# Nanobody design against a flavin reductase-like protein

The target is a flavin reductase-like domain-containing protein. Its site spans several strands and the helices and loops around them, mixing aromatic, polar and charged residues. All structures and outcomes here are computed predictions, and none has been tested experimentally.

Target sequence: MDAKAKKTALRGITYGLYIVGTKDENGTANAFAGNWLTQTSFNPPLVAVAVKVGTRSQEQIAKSGVFSVNILETGQKDMVTAFFKSLEPEGNKLAGYEFYTEETGCPIFKDALSFFECKVVEKVEKGDHYIYVGEVINAGVHREGDPLTLKETGFYYGG

Starting nanobody (VHH): QVQLQESGGGLVQAGGSLRLSCAASGNTEDIFIMGWYRQAPGKERELVASIINSDYTDYADSVKGRFTISRDNAKNTVYLQMNSLKPEDTAVYYCAALDADNVSQFDNIYDDFQYWGQGTQVTVSS

Here is the predicted structure of the unmutated complex.
């Protein structure tokens, strides 16, 4: 397989860019920026997220069986980059961004447009990212706006 | 296959300045993040500064306001301007890079640097 052709073709996949929330066994909040996410079903409402094996976030999702997804707005690139490093919450803030919790205990960010919370119902443990299929058990909207895309940021991931 | 070569280290008196350069060669077109780490003898290597593309920078608290990272993508070169140097800044400084093909997701990406230079010594005398 031609390596340049593979890279070019796979980078043709377009993505959103999201803050995915997790928690540890003590309920301590964590989050990461991710783009490998899609809806896969209406009834039940399912989403799939791919998470790098061996990261804190992957281990937390595997153990807790829950995660949240925070939909960001156009112009929120700085929020994304704040989640690129190791984080510890300071009160109800991660990386300086205020969060609260509802059904899962995973962080929901007040600055996001909207959010949903998932309970893991299936997984695929293949390759360097595990896929977690989550049933959407809660959702909410903070405001209307245009969702952030990976393209807007000039970042790319994949190939 | 990216090779990184640091330059600009040396001996400087406290309060002085140095500018480090890191030239990248090889398959550099996909380099996503470049950064500077430092390691003093007997201490863990620590991130000093990083730059994503040419515009997003981040710094360790201990160097904020004194150090500035910049990147010239046309030359595939990253710079670290170090002002108001202190004896505590004495270390071997390493350039590091991560290309987009090896960024698995945006989760602690500063732990996933794959290319490293050989280091340049910075010594700050009192």
């Amino acid at each position: 397989m031609d390596a340049k052709a593979k890279k070019t073709a796979l980078r043709g996949i377009t993505y959103g860019l999201y803050i995915v929330g997790t928690k540890d066994e003590n309920g301590t909040a964590n989050a990461f920026a991710g783009n490998w996410l899609t809806q896969t079903s209406f009834n039940p409402p399912l989403v799939a997220v791919a998470v790098k094996v061996g990261t804190r976030s992957q281990e937390q999702i595997a153990k807790s069986g829950v995660f949240s997804v925070n939909i960001l707005e156009t112009g929120q690139k700085d929020m994304v980059t704040a989640f690129f490093k190791s984080l510890e919450p300071e009160g109800n803030k991660l990386a300086g961004y205020e969060f609260y919790t509802e059904e899962t205990g995973c962080p929901i960010f007040k600055d996001a447009l909207s959010f949903f919370e998932c309970k893991v119902v299936e997984k695929v443990e293949k390759g360097d990212h595990y896929i977690y299929v989550g049933e959407v058990i809660n959702a909410g909207v903070h405001r209307e706006g245009d969702p952030l895309t990976l393209k807007e940021t000039g970042f790319y991931y994949g190939g | 296959q990216v090779q990184l070569q640091e330059s600009g280290g040396g001996l400087v008196q406290a309060g002085g300045s140095l500018r480090l350069s890191c030239a990248a060669s090889g398959n550099t077109e996909d380099i996503f993040i470049m950064g500077w780490y430092r390691q003093a003898p007997g201490k863990e290597r620590e991130l000093v500064a990083s730059i994503i593309n040419s515009d997003y920078t981040d710094y360790a608290d201990s160097v904020k306001g004194r150090f500035t990272i910049s990147r010239d993508n046309a030359k595939n070169t990253v710079y670290l301007q170090m002002n108001s140097l202190k004896p505590e800044d004495t270390a071997v400084y390493y350039c590091a890079a991560l290309d987009a093909d090896n960024v698995s997701q945006f989760d602690n990406i500063y732990d996933d640097f794959q290319y490293w230079g050989q280091g340049t010594q910075v010594t700050v005398s009192s």

Numbering runs sequentially along each chain, with no antibody scheme. Each step alters the template, the best design so far, and is compared with it. All substitutions are in the binder's recognition loops, CDR1 to CDR3.

## 1. D107F/I109Y

Q: In CDR3, D107 rests on target F32 and hydrogen-bonds to target S57, while I109 meets target F84 through packing and a backbone hydrogen bond. How does D107F/I109Y fare?

A: It ranks lower and is dropped. No reliable binding arrangement emerges. The rings may crowd the site, or the aspartate's hydrogen bond may be missed.

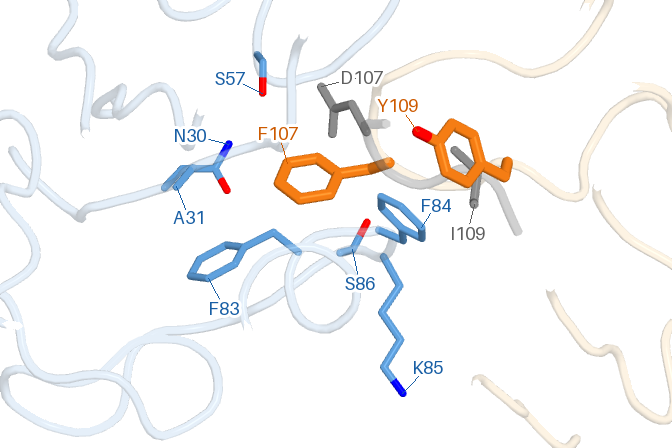
D107F/I109Y near target S57 and F84, with old side chains gray, new ones orange and target residues blue. Throughout, dashed lines are the polar contacts of just the one model drawn; the text goes by what most predictions agree on, which may be fewer bonds.

## 2. N53S/V103P/F106V/D111L

Q: CDR2's N53 grazes target G154 and F155. In CDR3, V103 grazes target Y157, D111 has no steady partner, and F106 nestles among target L17, A33, F84, L150 and F155. What does N53S/V103P/F106V/D111L do?

A: The variant ranks lower, so the template stays. Its placement is uncertain. Proline may distort the loop, but no single substitution can be blamed.

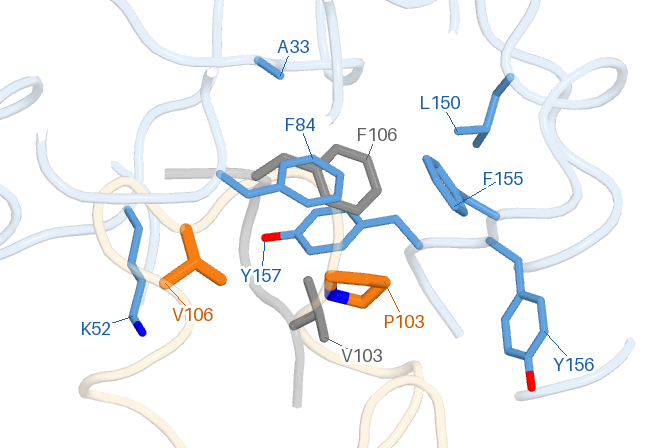
F106V and V103P, laid onto the earlier design's pose, near target A33, F84, F155 and Y157.

## 3. F32Y

Q: The binder's F32, in CDR1, leans on target F155. What happens when F32Y adds a hydroxyl?

A: The rank is about the same, and the template is kept. The tyrosine lies against target Y156 and hydrogen-bonds to its backbone. Binder N53 gains a hydrogen bond to target G154, while binder F106 loses its backbone bond to target A33, so gains and losses may cancel.

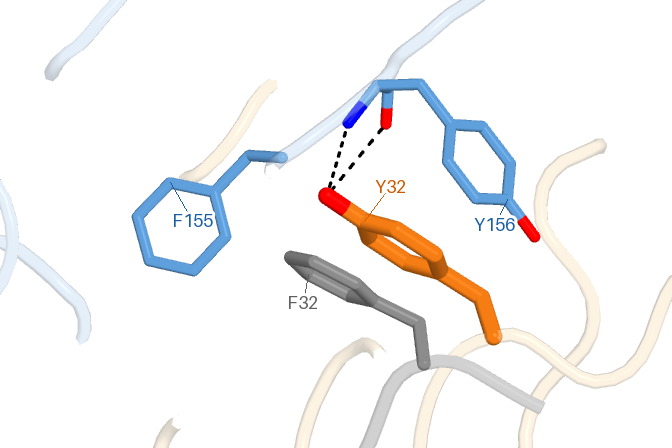
F32Y beside target F155 and Y156.

## 4. N53W

Q: N53 in CDR2 only brushes target G154 and F155. How does N53W compare?

A: It comes out roughly level and is not adopted. The tryptophan settles against target Y156, suggesting room for bulk here but little reward for it.

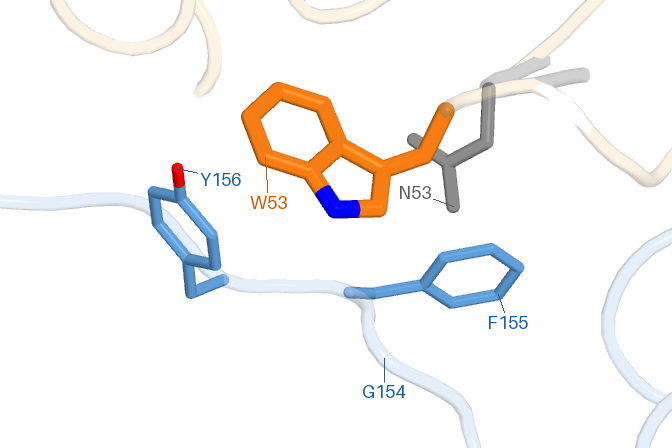
N53W near target G154, F155 and Y156.

## 5. F106N

Q: CDR3's F106 sits among hydrophobic target residues, including F84 and F155, and shares a backbone hydrogen bond with target A33. What follows from F106N?

A: The design ranks higher and becomes the template. N106 lies against target K52, away from the hydrophobic cluster. Binder Q105 gains contact with target G34, and binder D30 and N53 gain hydrogen bonds, though binder N108 loses its bonds to target S86. Removing the ring probably lets CDR3 settle differently.

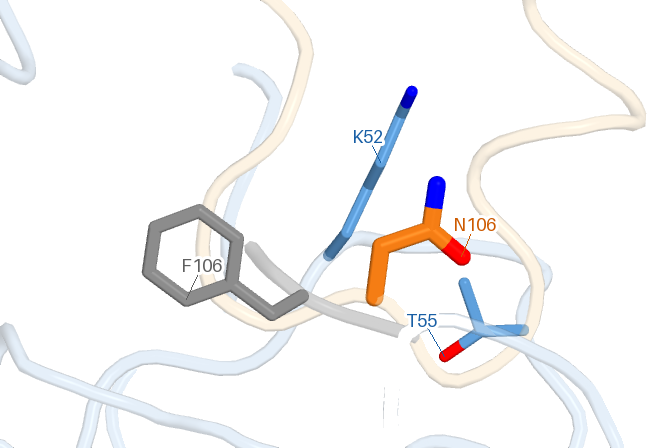
F106N near target K52 and T55, with the old binder laid onto the new pose.

## 6. I109Y

Q: I109 in CDR3 presses on target F84, and their backbones hydrogen-bond. What does I109Y do alone?

A: It ranks lower, so isoleucine stays. Tyrosine keeps those interactions, but binder Q105 loses packing with target A50 and H129, and binder D30 loses its bond to target Y156. The larger ring may nudge the binder out of position.

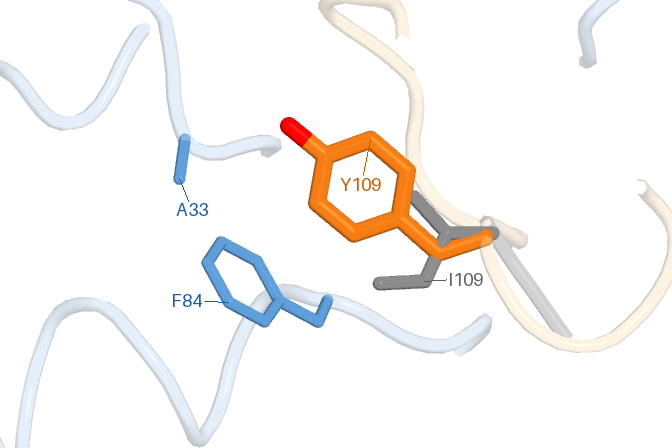
I109Y beside target A33 and F84.

## 7. Q105S

Q: CDR3's Q105 fits among target F32, G34, W36, A50, V51 and H129, hydrogen-bonding to the target backbone at N35, W36 and A50. Where does Q105S rank?

A: About level with the template, which is retained. Serine keeps the contact with target F32 and the bonds to the target backbone at A50 and K52. Binder V103 now reaches target F84, perhaps offsetting the lost contacts.

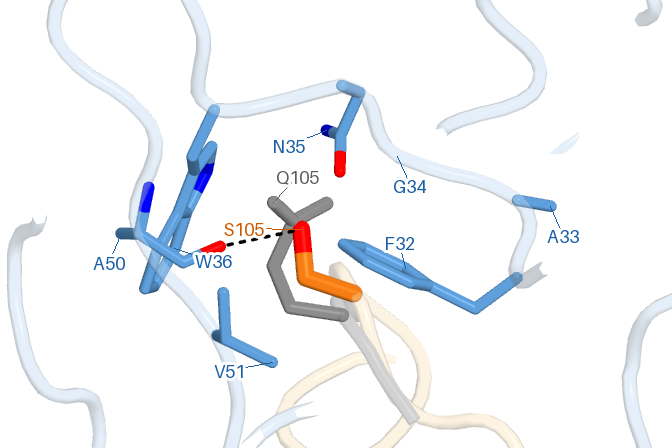
Q105S among target F32, N35, W36 and A50.

## 8. N53S/V103L/Q105S/Y110L

Q: CDR2's N53 hydrogen-bonds to target G154. In CDR3, V103 touches target Y157, Q105 fills the pocket by target W36, and Y110 lies along target K85. What comes of N53S/V103L/Q105S/Y110L?

A: This combination ranks lower and is discarded. The binder cannot be placed with confidence. Since Q105S alone is tolerated, the cost probably comes from the other substitutions or their joint effect with it.

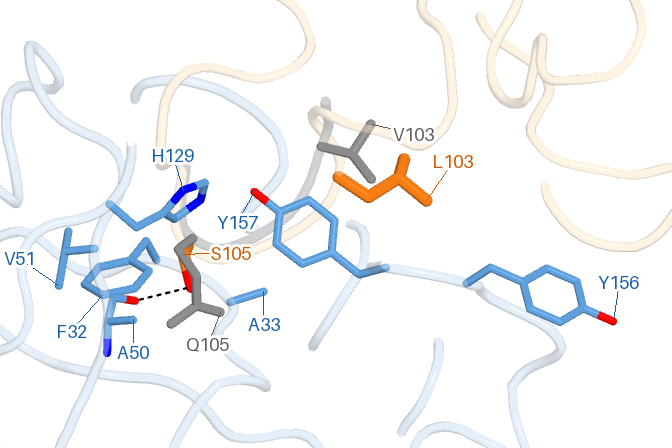
Q105S and V103L near target F32, A50, H129 and Y157.

## 9. I52L/S54Q/Y56E/A100S

Q: In CDR2, I52 touches target F84 and F155, S54 has no steady partner, and Y56 skims target D78. CDR3's A100 rests on target Y156. How does I52L/S54Q/Y56E/A100S fare?

A: It ranks higher, and all four carry forward. L52 keeps contact with target F155, Q54 hydrogen-bonds to the backbone of target G154, E56 forms a salt bridge with target K77, and S100 hydrogen-bonds to target R11. Better polar pairing is a plausible reason, though no contribution is isolated.

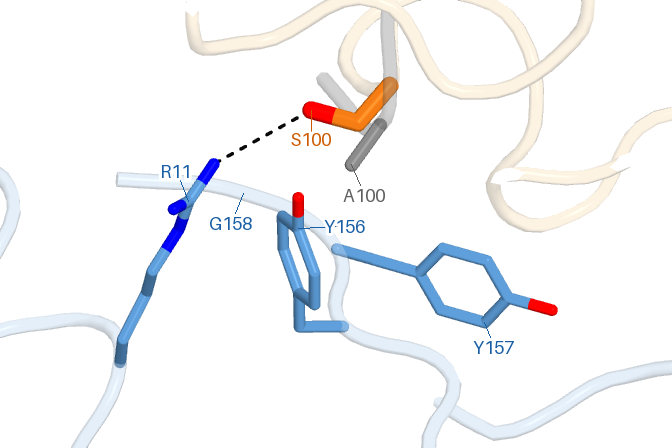
A100S near target R11, Y156 and G158.

## 10. F32M/N108Y

Q: Binder F32 in CDR1 meets target F84, F155 and Y157, and N108 in CDR3 lies against target K85 and S86. What is the effect of F32M/N108Y?

A: The pair ranks far lower and is rejected. No dependable complex is predicted. Methionine may fit the aromatic patch poorly, or tyrosine may crowd the target loop.

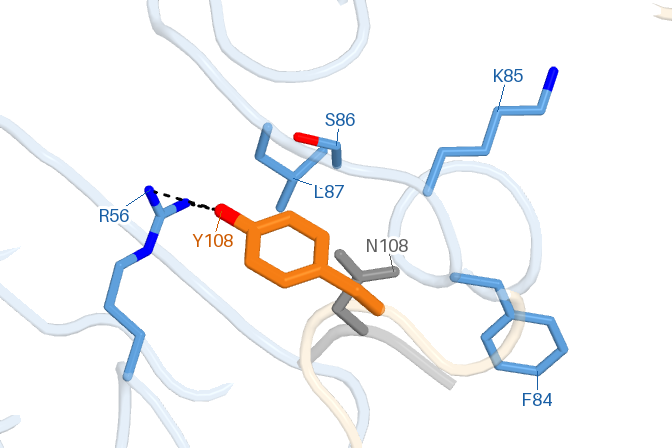
N108Y near target R56, K85 and S86.

## 11. Y110W

Q: CDR3's Y110 lies against target F84 and K85. What happens with Y110W?

A: Tryptophan ranks far lower, so tyrosine remains. The binder's position becomes uncertain, leaving no contacts to explain the drop. The wider indole may not fit.

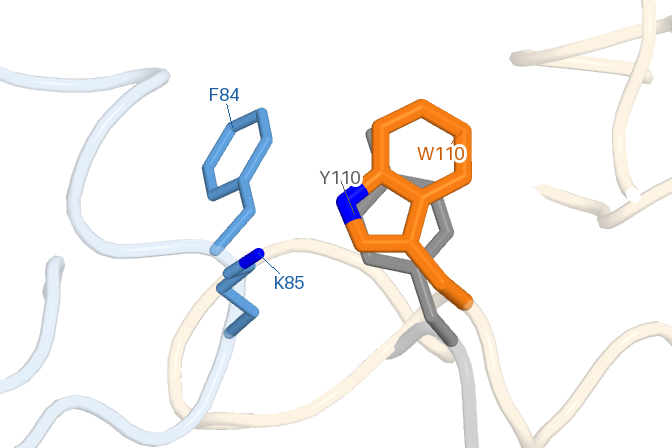
Y110W beside target F84 and K85.

## 12. N102K

Q: N102 in CDR3 hydrogen-bonds to target K52. How does N102K compare?

A: It ranks lower, leaving the template in place. The new lysine finds no steady partner, and binder S104 loses its backbone bond to target H129. Lysine cannot accept a hydrogen bond from target K52 and is probably repelled by it.

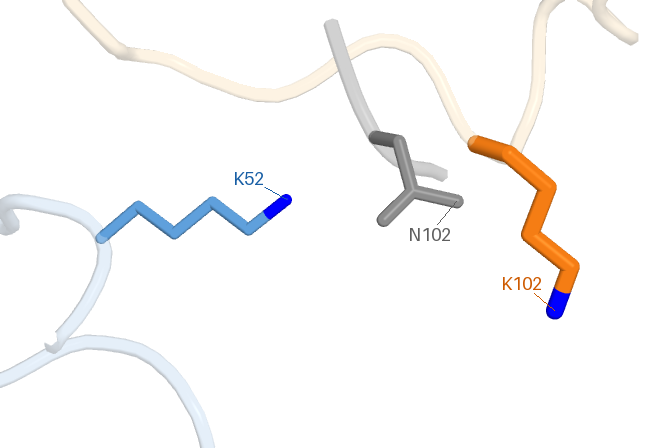
N102K beside target K52.

## 13. Q105N/N106R

Q: In CDR3, Q105 bonds to the target backbone at N35, W36 and A50, and N106 touches target K52. What does Q105N/N106R do?

A: The variant ranks higher and takes over as template. N105 keeps those hydrogen bonds with a shorter side chain. R106 touches target K52 and T55, bringing like charges close. The compact amide may fit better, but this step cannot separate the two substitutions.

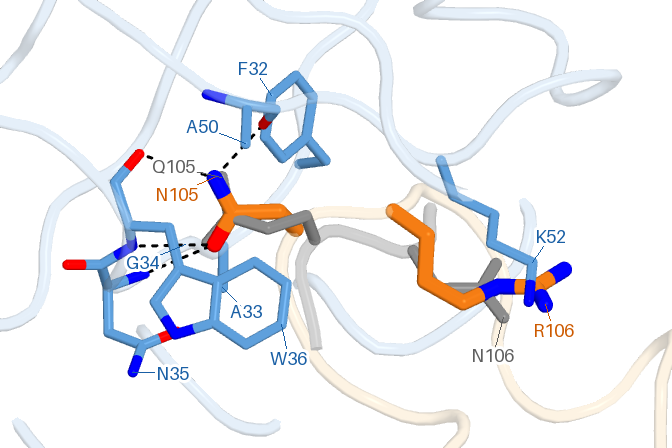
Q105N/N106R near target N35, W36, A50 and K52.

## 14. S104R/N105Y

Q: CDR3's S104 hydrogen-bonds to target N35 and H129 and touches target W36 and Y157. Its neighbour N105 occupies the pocket by target G34 and A50. Where does S104R/N105Y rank?

A: Far lower, and neither substitution is kept. The prediction yields no trustworthy placement. One or both side chains are likely too large for this close approach to the target backbone.

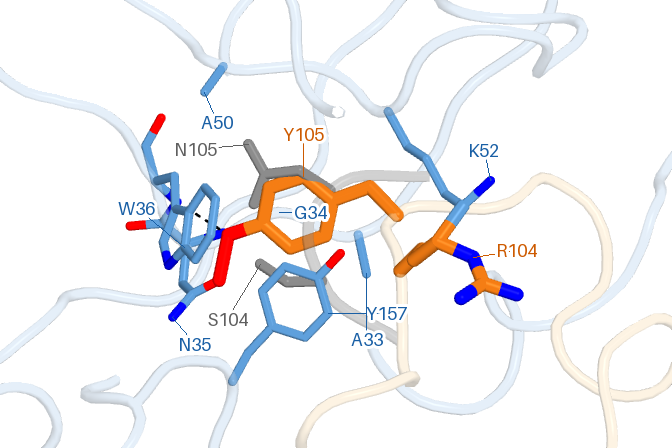
S104R/N105Y near target N35, W36, A50 and Y157.

## 15. N105Q

Q: N105 in CDR3 nestles against target F32, G34, W36 and A50 and bonds to the backbone there. What results from N105Q?

A: The design ranks far lower, so asparagine stays. Glutamine reaches the same backbone partners, but binder S104 loses packing with target W36, binder F32 with target Y157, and binder Q54 loses its bond to target G154. The extra methylene may displace the binder, which points to N105 as the source of the gain in step 13.

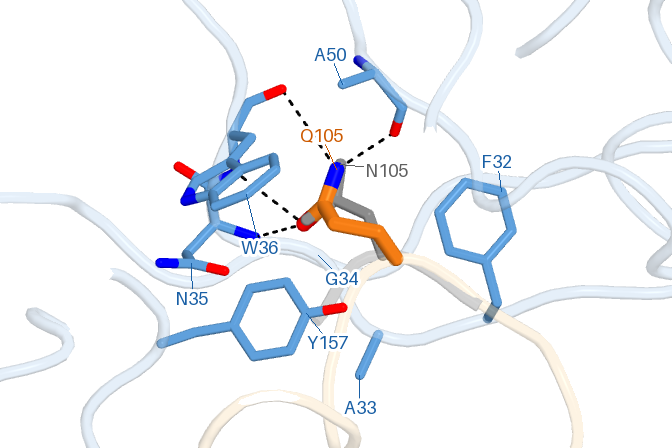
N105Q among target G34, N35, W36, A50 and Y157.

## 16. R106N

Q: CDR3's R106 lies against target K52 and T55. How does R106N fare?

A: It ranks higher and is adopted. Asparagine still touches target K52, probably with the benefit of removing charge repulsion. Binder S100 gains a backbone hydrogen bond with target G158, and binder D107 gains packing with target F32 and T55 while losing it with target R56.

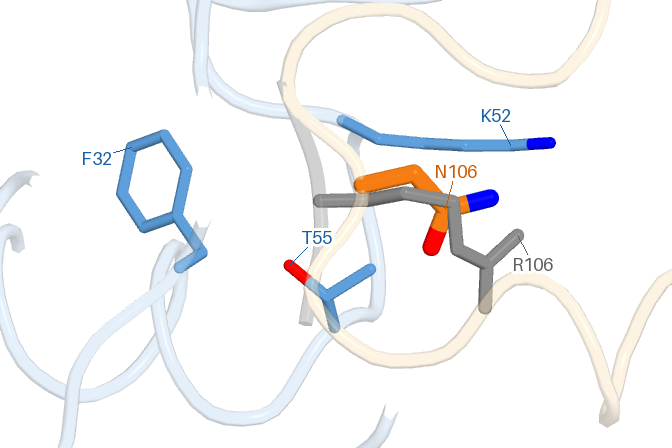
R106N near target F32, K52 and T55.

## The resulting design

The best design is that of step 16, which carries I52L/S54Q/Y56E/A100S/Q105N/F106N. It ranks far higher than the start, and its interface is predicted with confidence.

Final sequence: QVQLQESGGGLVQAGGSLRLSCAASGNTEDIFIMGWYRQAPGKERELVASILNQDETDYADSVKGRFTISRDNAKNTVYLQMNSLKPEDTAVYYCAALDSDNVSNNDNIYDDFQYWGQGTQVTVSS

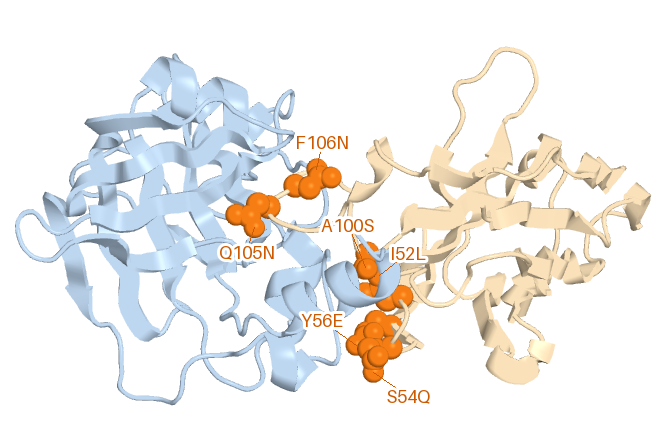
The final complex, with the target pale blue, the binder pale orange and side chains that differ from the start as orange spheres.

## What this target wants from a binder

The predictions favor compact polar residues at the centre of CDR3. Binder N105 hydrogen-bonds to the target backbone at N35, W36 and A50, supported by binder S104 and D107. Beside target K52, neutral asparagine is preferred to lysine at binder position 102, and to arginine or phenylalanine at 106.

The target's aromatic patch of F84, F155 and Y157 is covered by binder F32, L52, V103, I109 and Y110, all hydrophobic or aromatic. Around it, binder acids meet target bases: D30 with K7 and R11, E56 with K77, D58 with K85, and D112 with K52. Binder Q54 and S100 add hydrogen bonds, although their benefit is seen only together with L52 and E56.

The predictions argue against positive charge near target K52, tyrosine at binder position 109, tryptophan at 110, and lengthening N105 to glutamine. Bulky residues at binder positions 104, 105, 107 and 108 also look unfavorable, though that evidence comes only from combined substitutions.